Biochemist: A phenylalanine on our target, a cyanobacterial gamma-glutamylcyclotransferase, lies against the first helix and first strand of a 68-residue minibinder.

The target is: MCKIFVYGTLKPDESAYDKYCAPYVTQTEAAFMQGQLFHLPQGYPAMTAGDRWVTGALLTFHDESAITHIDQFEDYDPYRPAENNLYQRLLCPVFSHTQEPLGTAWAYLMSPHKVQAFGGIPVATGLWSRKRFPSI

The starting binder is: SEWKRINRELWRLLNENGVVVKAFEGVSDDINGEPVEIKYKDGTPVPPEFDAELKEMIKAVAKLRAQQ

The two are predicted to dock like this:
């Protein structure tokens, strides 16, 4: 069993969920993480460390192999030098909408210098959706 | 996949050349690949061919990722 916090295209109502998450997920629930959320010009979000609230979903998977599958989707390779990965995968506390602890989950975070280089725009609400950022 | 390769190359070019992308402020709902500015970290513009290459890479990642 493993848990992954998602805040972008892998969320249940977003474009990647049906192909990459739905076949393997055993449970979904609304969840929140502390961080800071950005939209990248390439059409997807990134979260940095921070003290704001980021809205997402906690996905529970039956099998630890789900992390390898999601790593491939996020283009994260644990054997690649960290500077060459866009995201780092970290185990982070997650919370309910009343800020009660839900335990820990894996999350994909981007360092602030990479977000800055890509031209990330702050998402002040902490809630990313593709509807607010249509692709070209 | 193709968009992942382009996106890794984009990061490499930005990082190795000290280049940053800046999305136009105030155009929050329509920033996917346009409009952006590309400059060196000191604020000077990059050469026009390099500017065009980087902008095409951003657009390609956005388009291909949306199609996956």
């Amino acid at each position: 069993m493993c848990k992954i916090f998602v805040y972008g295209t892998l969320k249940p109502d977003e474009s990647a969920y049906d192909k990459y998450c739905a076949p393997y997920v055993t449970q979904t629930e609304a969840a929140f993480m502390q961080g800071q959320l950005f939209h990248l010009p390439q059409g997807y979000p990134a979260m940095t460390a921070g003290d704001r609230w980021v809205t997402g979903a906690l996905l529970t998977f039956h099998d630890e192999s789900a992390i390898t599958h999601i790593d491939q989707f996020e283009d994260y390779d644990p054997y690649r030098p960290a500077e060459n990965n866009l995201y780092q995968r970290l185990l982070c506390p997650v919370f309910s909408h009343t800020q009660e602890p839900l335990g820990t989950a894996w999350a994909y975070l981007m360092s602030p210098h990479k977000v800055q280089a890509f031209g990330g725009i702050p998402v002040a609400t902490g809630l990313w959706s593709r509807k607010r950022f249509p692709s070209i | 996949s193709e968009w992942k390769r382009i996106n890794r190359e984009l990061w490499r070019l930005l990082n190795e050349n000290g280049v940053v992308v800046k999305a136009f402020e105030g155009v929050s709902d329509d920033i996917n690949g346009e409009p952006v500015e590309i400059k060196y970290k000191d604020g000077t513009p990059v050469p026009p061919e390099f500017d065009a290459e980087l902008k095409e890479m951003i657009k390609a990642v956005a388009k291909l990722r949306a199609q996956q």

How do they meet?

Structural biologist: The structures and outcomes I describe are all computed predictions, not measurements. That phenylalanine, Phe118, touches binder Leu10, Trp11, Leu14 and Val21. The binder's second helix lies along target Pro41, Gln42 and Tyr44.

Biochemist: Could valine in place of binder Trp11 weaken the interaction?

Structural biologist: Yes, it is predicted to weaken it greatly. Tryptophan hydrogen-bonds to the target's Glu83 backbone and rests against His113, Lys114, Ala117 and Phe118. Valine probably cannot span that surface, and no reliable bound arrangement emerges.

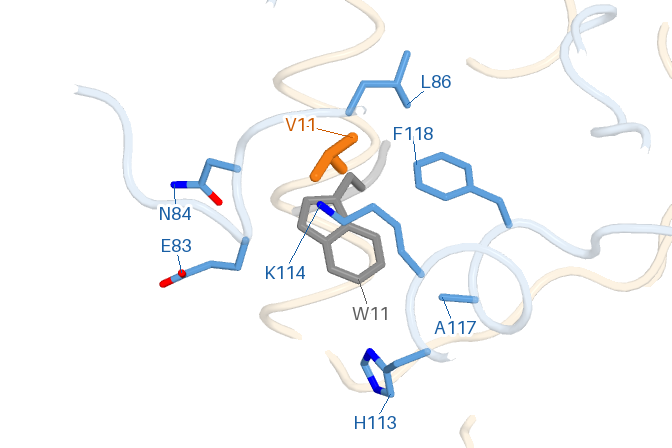
Valine in place of Trp11, with the old side chain gray, the new one orange and target residues, including Glu83 and Phe118, blue. Throughout, dashed lines are the polar contacts of just the one model drawn; the text goes by what most predictions agree on, which may be fewer bonds.

Biochemist: Is the binder improved by glutamate in place of Asp29?

Structural biologist: It appears not; predicted binding is about the same. Neither residue keeps a steady contact with the target from this loop.

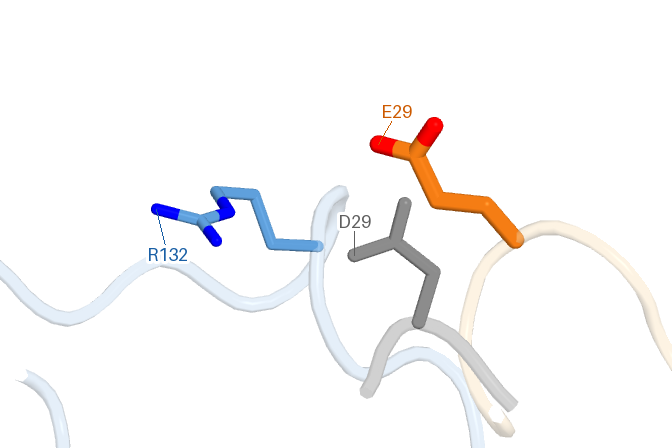
Glutamate in place of Asp29, with target Arg132.

Biochemist: What is the expected outcome of glutamine in place of Asn7?

Structural biologist: Likely improved binding, making this the best design so far. Asparagine hydrogen-bonds to target Gln42 and Tyr44 and touches Leu86. Glutamine keeps the Tyr44 bond and packs against those residues plus Phe118, so its extra reach may help. Binder Lys4 also gains a salt bridge to target Glu74, though some second-helix contacts go.

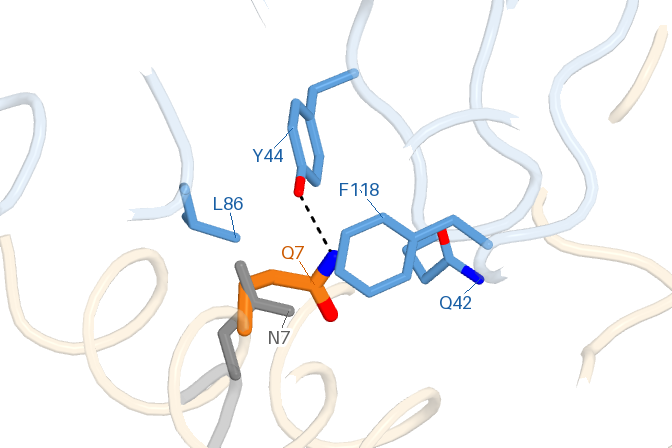
Glutamine in place of Asn7, with target Gln42, Tyr44, Leu86 and Phe118.

Biochemist: Keeping Gln7, summarise the consequence of glutamine in place of Asp29.

Structural biologist: Essentially unaltered predicted binding. Both residues only graze target Arg132 and Phe133, so the charge here seems to matter little.

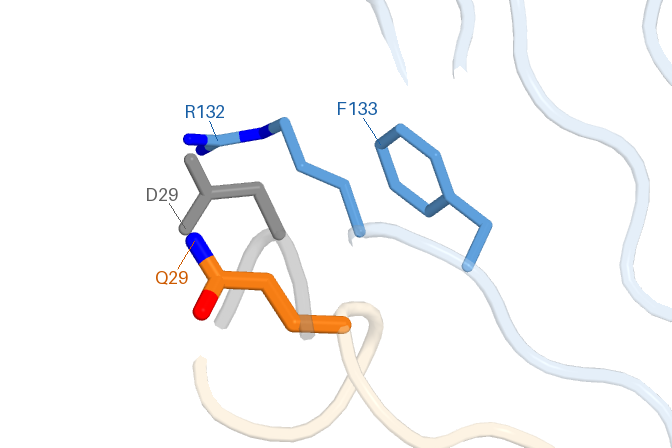
Glutamine in place of Asp29, with target Arg132 and Phe133.

Biochemist: Tell me whether valine in place of Arg8, with isoleucine in place of Leu14, affects binding.

Structural biologist: It seems to: predicted binding weakens sharply, and the binder cannot be placed confidently. Arg8 forms a salt bridge with target Asp75, while Leu14 touches target Ala117 and Phe118. Both replacements are beta-branched, which helices tend to disfavor, but neither swap can be blamed alone.

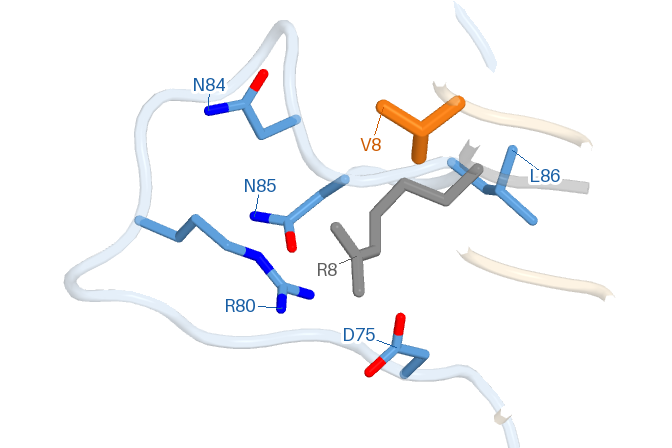
Valine in place of Arg8, with target Asp75, Arg80 and Leu86.

Biochemist: Should a variant with isoleucine in place of Gln7 and valine in place of Ala23 bind worse than the best design so far?

Structural biologist: Yes, far worse in the predictions, with no dependable complex. Isoleucine cannot make glutamine's hydrogen bond to target Tyr44, and valine adds bulk where alanine meets target Pro41 and Ile121. Either could contribute.

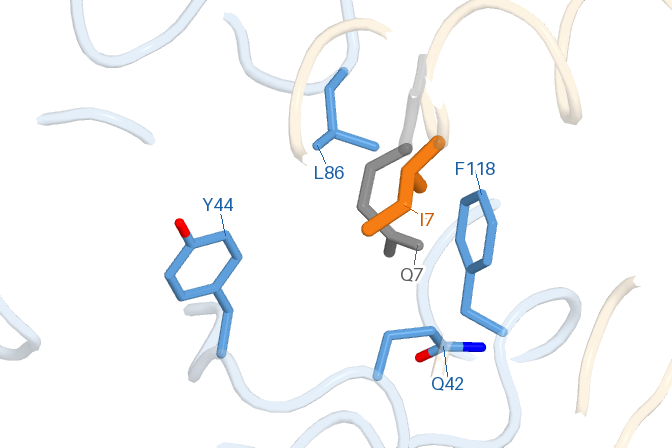
Isoleucine in place of Gln7, with target Gln42 and Tyr44.

Biochemist: Could lysine in place of Asn15 weaken the interaction?

Structural biologist: Unlikely; it is expected to stay similar. Lysine leans against target Glu83, which asparagine only brushes, but no salt bridge appears.

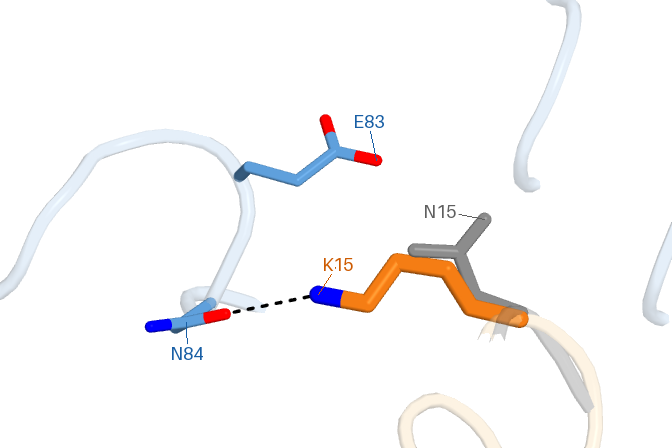
Lysine in place of Asn15, with target Glu83 and Asn84.

Biochemist: Is the binder improved by phenylalanine in place of Ala23?

Structural biologist: It appears not; modelled binding worsens. The ring meets target Pro41 and Ile121, as alanine does, but binder Val36 loses contact with Pro41. Perhaps the rigid ring crowds its neighbor out.

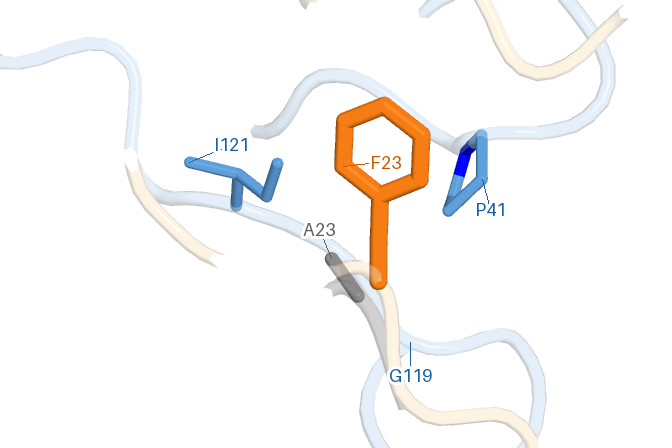
Phenylalanine in place of Ala23, with target Pro41 and Ile121.

Biochemist: What is expected from histidine in place of Val21?

Structural biologist: Likely much impaired binding, with no convincing placement on the target. Valine's backbone hydrogen-bonds to the backbones of target Ala117 and Gly119, and it packs against Phe118. A compact, strand-favoring side chain probably supports that pairing.

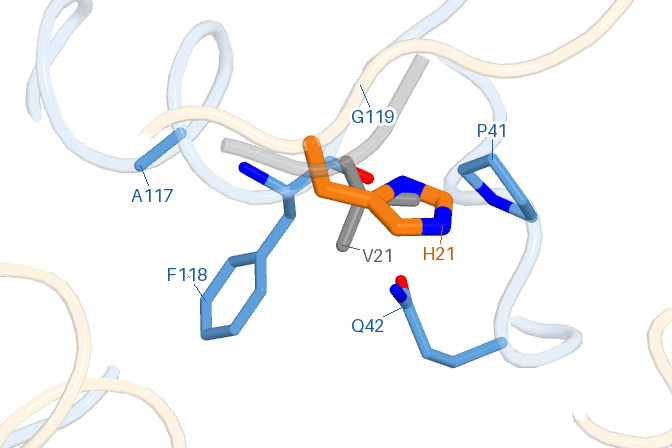
Histidine in place of Val21, with target Ala117, Phe118 and Gly119.

Biochemist: Summarise the consequence of aspartate in place of Val21.

Structural biologist: Greatly reduced predicted binding, again without a trustworthy complex. Aspartate suits strands poorly and would presumably put a charge against the target's nonpolar Phe118.

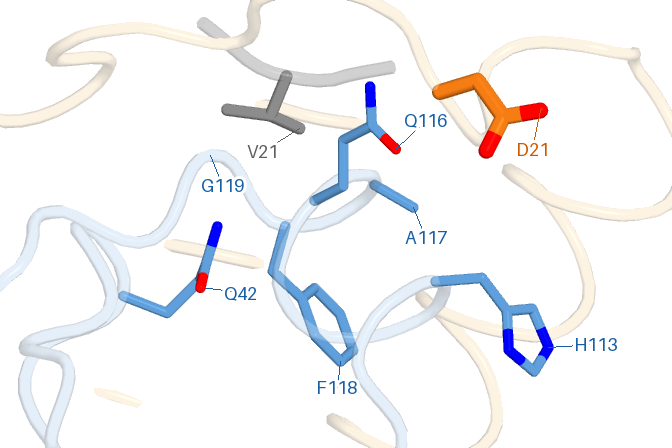
Aspartate in place of Val21, overlaid on the earlier design's pose, with target Ala117 and Phe118.

Biochemist: Tell me whether tyrosine in place of Val21 affects binding.

Structural biologist: It seems to: computed binding weakens greatly. Tyrosine touches target Phe118 and Gln42 and keeps the backbone bond to Ala117, but loses the one to Gly119. Its bulk may disturb the pairing.

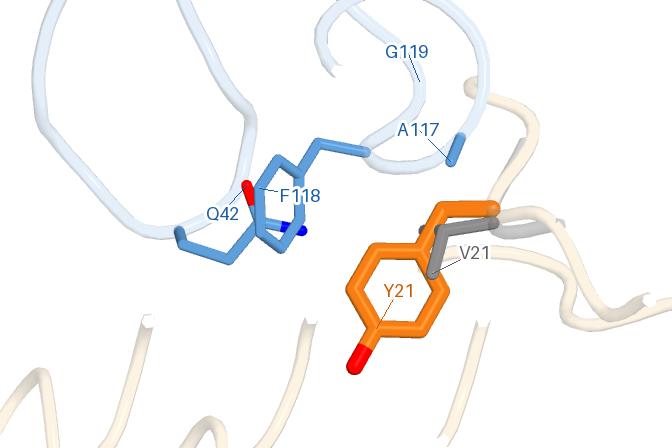
Tyrosine in place of Val21, with target Gln42, Phe118 and Gly119.

Biochemist: Should a variant with tyrosine in place of Lys4 and aspartate in place of Ile31 bind worse?

Structural biologist: No, it is predicted to bind about the same. Tyrosine gives up lysine's salt bridge to target Glu74 and hydrogen bond to Tyr87, but bonds to the Phe73 backbone. Aspartate loses isoleucine's contact with target His39, while binder Glu34 picks up target Pro41. Gains and losses may cancel.

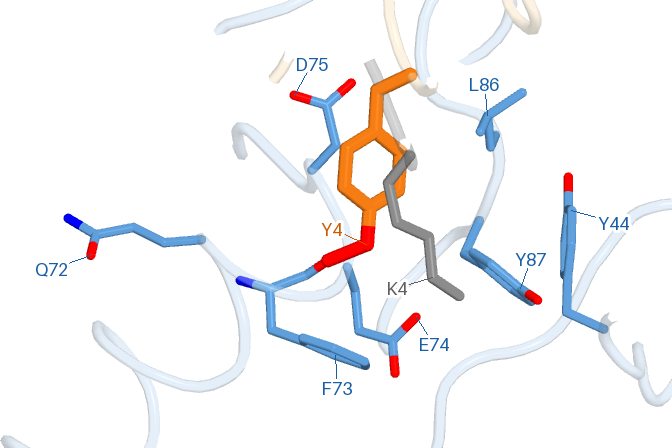
Tyrosine in place of Lys4, with target Phe73, Glu74 and Tyr87.

Biochemist: Could tyrosine in place of Glu34 weaken the interaction?

Structural biologist: Unlikely; it is predicted to strengthen it. Glutamate has no lasting target contact from this loop, whereas tyrosine settles against target His39 and Ile121, plausibly adding useful packing. Tyr34 joins Gln7 in the best design so far.

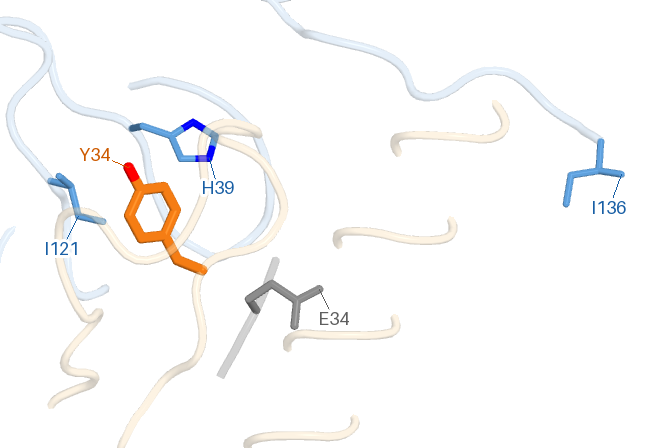
Tyrosine in place of Glu34, with target His39 and Ile121.

Biochemist: Is that binder improved by arginine in place of Trp11?

Structural biologist: It appears not; predicted binding is far worse. Arginine keeps the bond to the target's Glu83 backbone but loses His113 and Ala117, and brings positive charge near target Lys114. The binder shifts. Together with the valine variant, this suggests the broad ring matters.

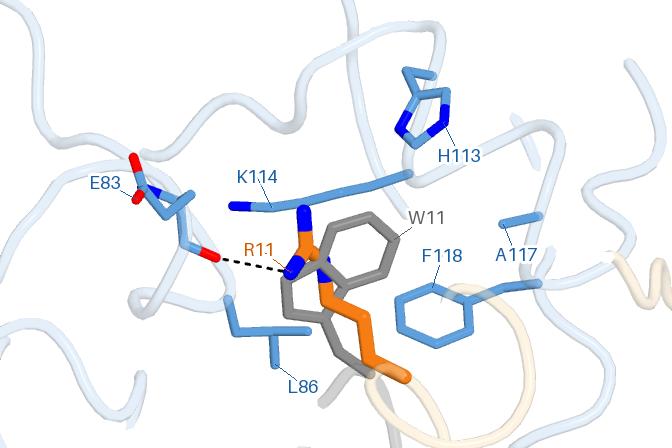
Arginine in place of Trp11, with target Glu83, Lys114 and Phe118.

Biochemist: Give me the expected outcome of tyrosine in place of Phe24 with leucine in place of Val61.

Structural biologist: Likely greatly improved binding, so both swaps enter the best design so far. Tyr24 skims target Ile121, whereas phenylalanine has no steady contact, and leucine meets target Gln42 as valine does. The binder repositions: its Ser1 loses backbone bonds to target Gln72 and Phe73, while its Trp3 hydrogen-bonds to target Tyr44 and packs against Glu74 and Asp75. That shift may explain the gain, but neither swap is isolated.

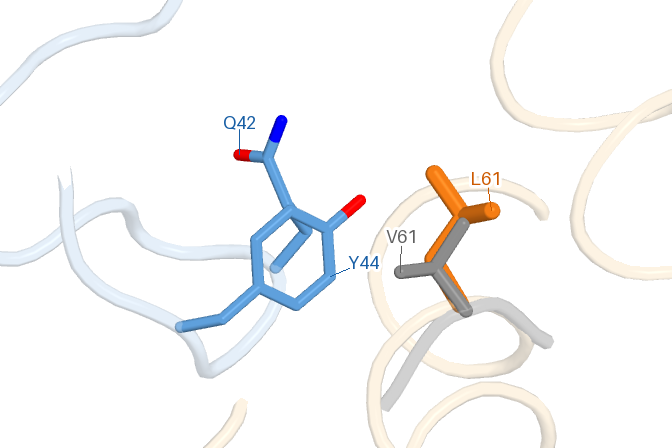
Leucine in place of Val61, with target Gln42 and Tyr44.

Biochemist: Summarise the consequence of tyrosine in place of Ile58 with valine in place of Arg65.

Structural biologist: Greatly reduced predicted binding. Tyrosine retains contact with target Pro41 and Gln42 and adds a bond to the Phe118 backbone. Valine touches only target Gly43, giving up arginine's salt bridge to Glu74, bond to the Phe73 backbone and packing against Tyr44 and Phe73. Binder Trp3 also loses its new contacts. Losing arginine is a plausible cause, though tyrosine could contribute.

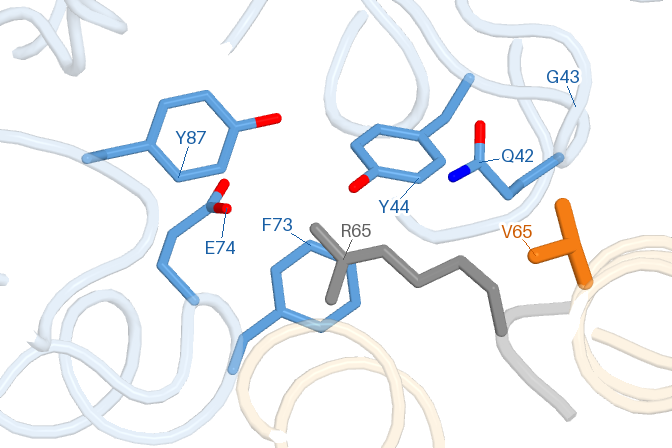
Valine in place of Arg65, with target Gly43, Tyr44, Phe73 and Glu74.

Biochemist: Tell me whether leucine in place of Tyr34 affects binding.

Structural biologist: It seems to: modelled binding weakens sharply. Tyrosine spans target His39, Ile121 and Phe133, while leucine reaches only Pro41. The binder shifts and its Trp3 loses the bond to target Tyr44. Hydrophobicity alone seems insufficient here.

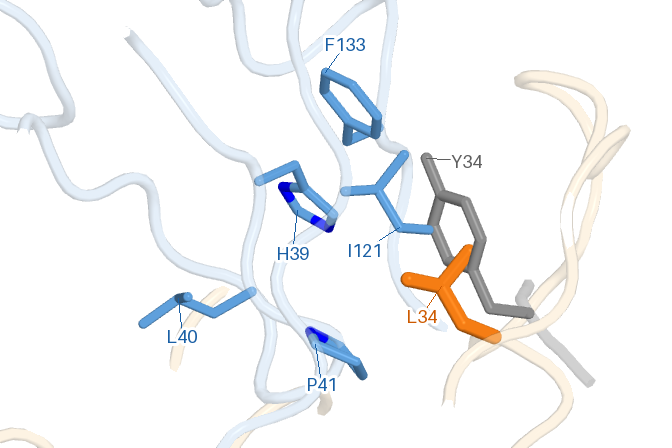
Leucine in place of Tyr34, with target His39, Pro41, Ile121 and Phe133.

Biochemist: Should a variant with methionine in place of Ala23 and aspartate in place of Ala66 bind worse?

Structural biologist: No, predicted binding is about the same, so neither swap is kept. Flexible methionine adds target His39 and Leu40 to alanine's contacts. Aspartate forms a salt bridge with target Arg130, whereas Ala66 only grazes target Ser135. Losses elsewhere, including binder Tyr34 against target Phe133, may offset these gains.

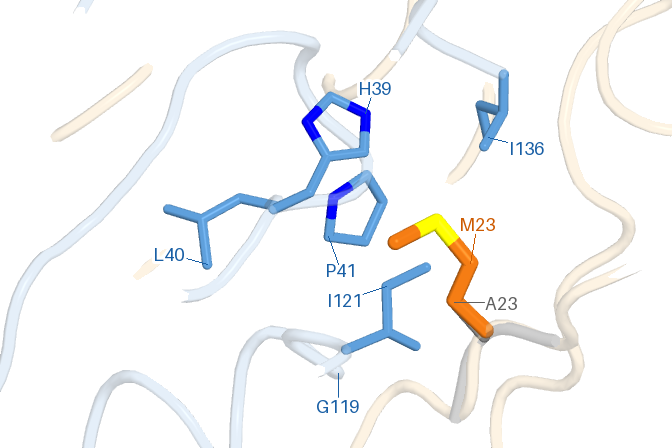
Methionine in place of Ala23, with target His39, Leu40, Pro41 and Ile121.

Biochemist: Which design is best overall?

Structural biologist: The one carrying Gln7, Tyr24, Tyr34 and Leu61. It is predicted to bind far better than the start, with a confidently modelled interface.

Its sequence is: SEWKRIQRELWRLLNENGVVVKAYEGVSDDINGYPVEIKYKDGTPVPPEFDAELKEMIKALAKLRAQQ

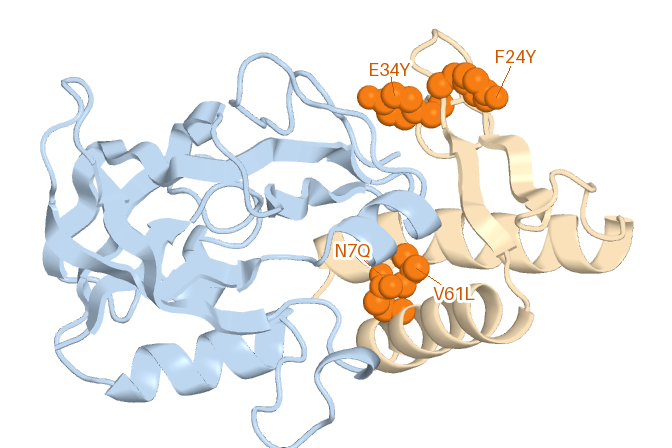
The final complex, with the target pale blue, the binder pale orange and side chains that differ from the start as orange spheres.

Biochemist: So what does this target want from a binder?

Structural biologist: Around target Phe118, the predictions favor a broad tryptophan at binder position 11 and a compact valine at 21, whose backbone pairs with the target's. They favor glutamine at 7, bonding to target Tyr44, and tyrosine at 34, covering target His39 and Ile121. Binder Tyr24 and Leu61 are supported only as a pair. Binder Arg8 and Arg65, facing target Asp75 and Glu74, look worth keeping, though that evidence also comes from paired swaps.

Binder positions 15 and 29 tolerate the polar swaps tried. The predictions argue against rings or negative charge at 21, phenylalanine at 23, leucine at 34, and a small or positively charged side chain at 11.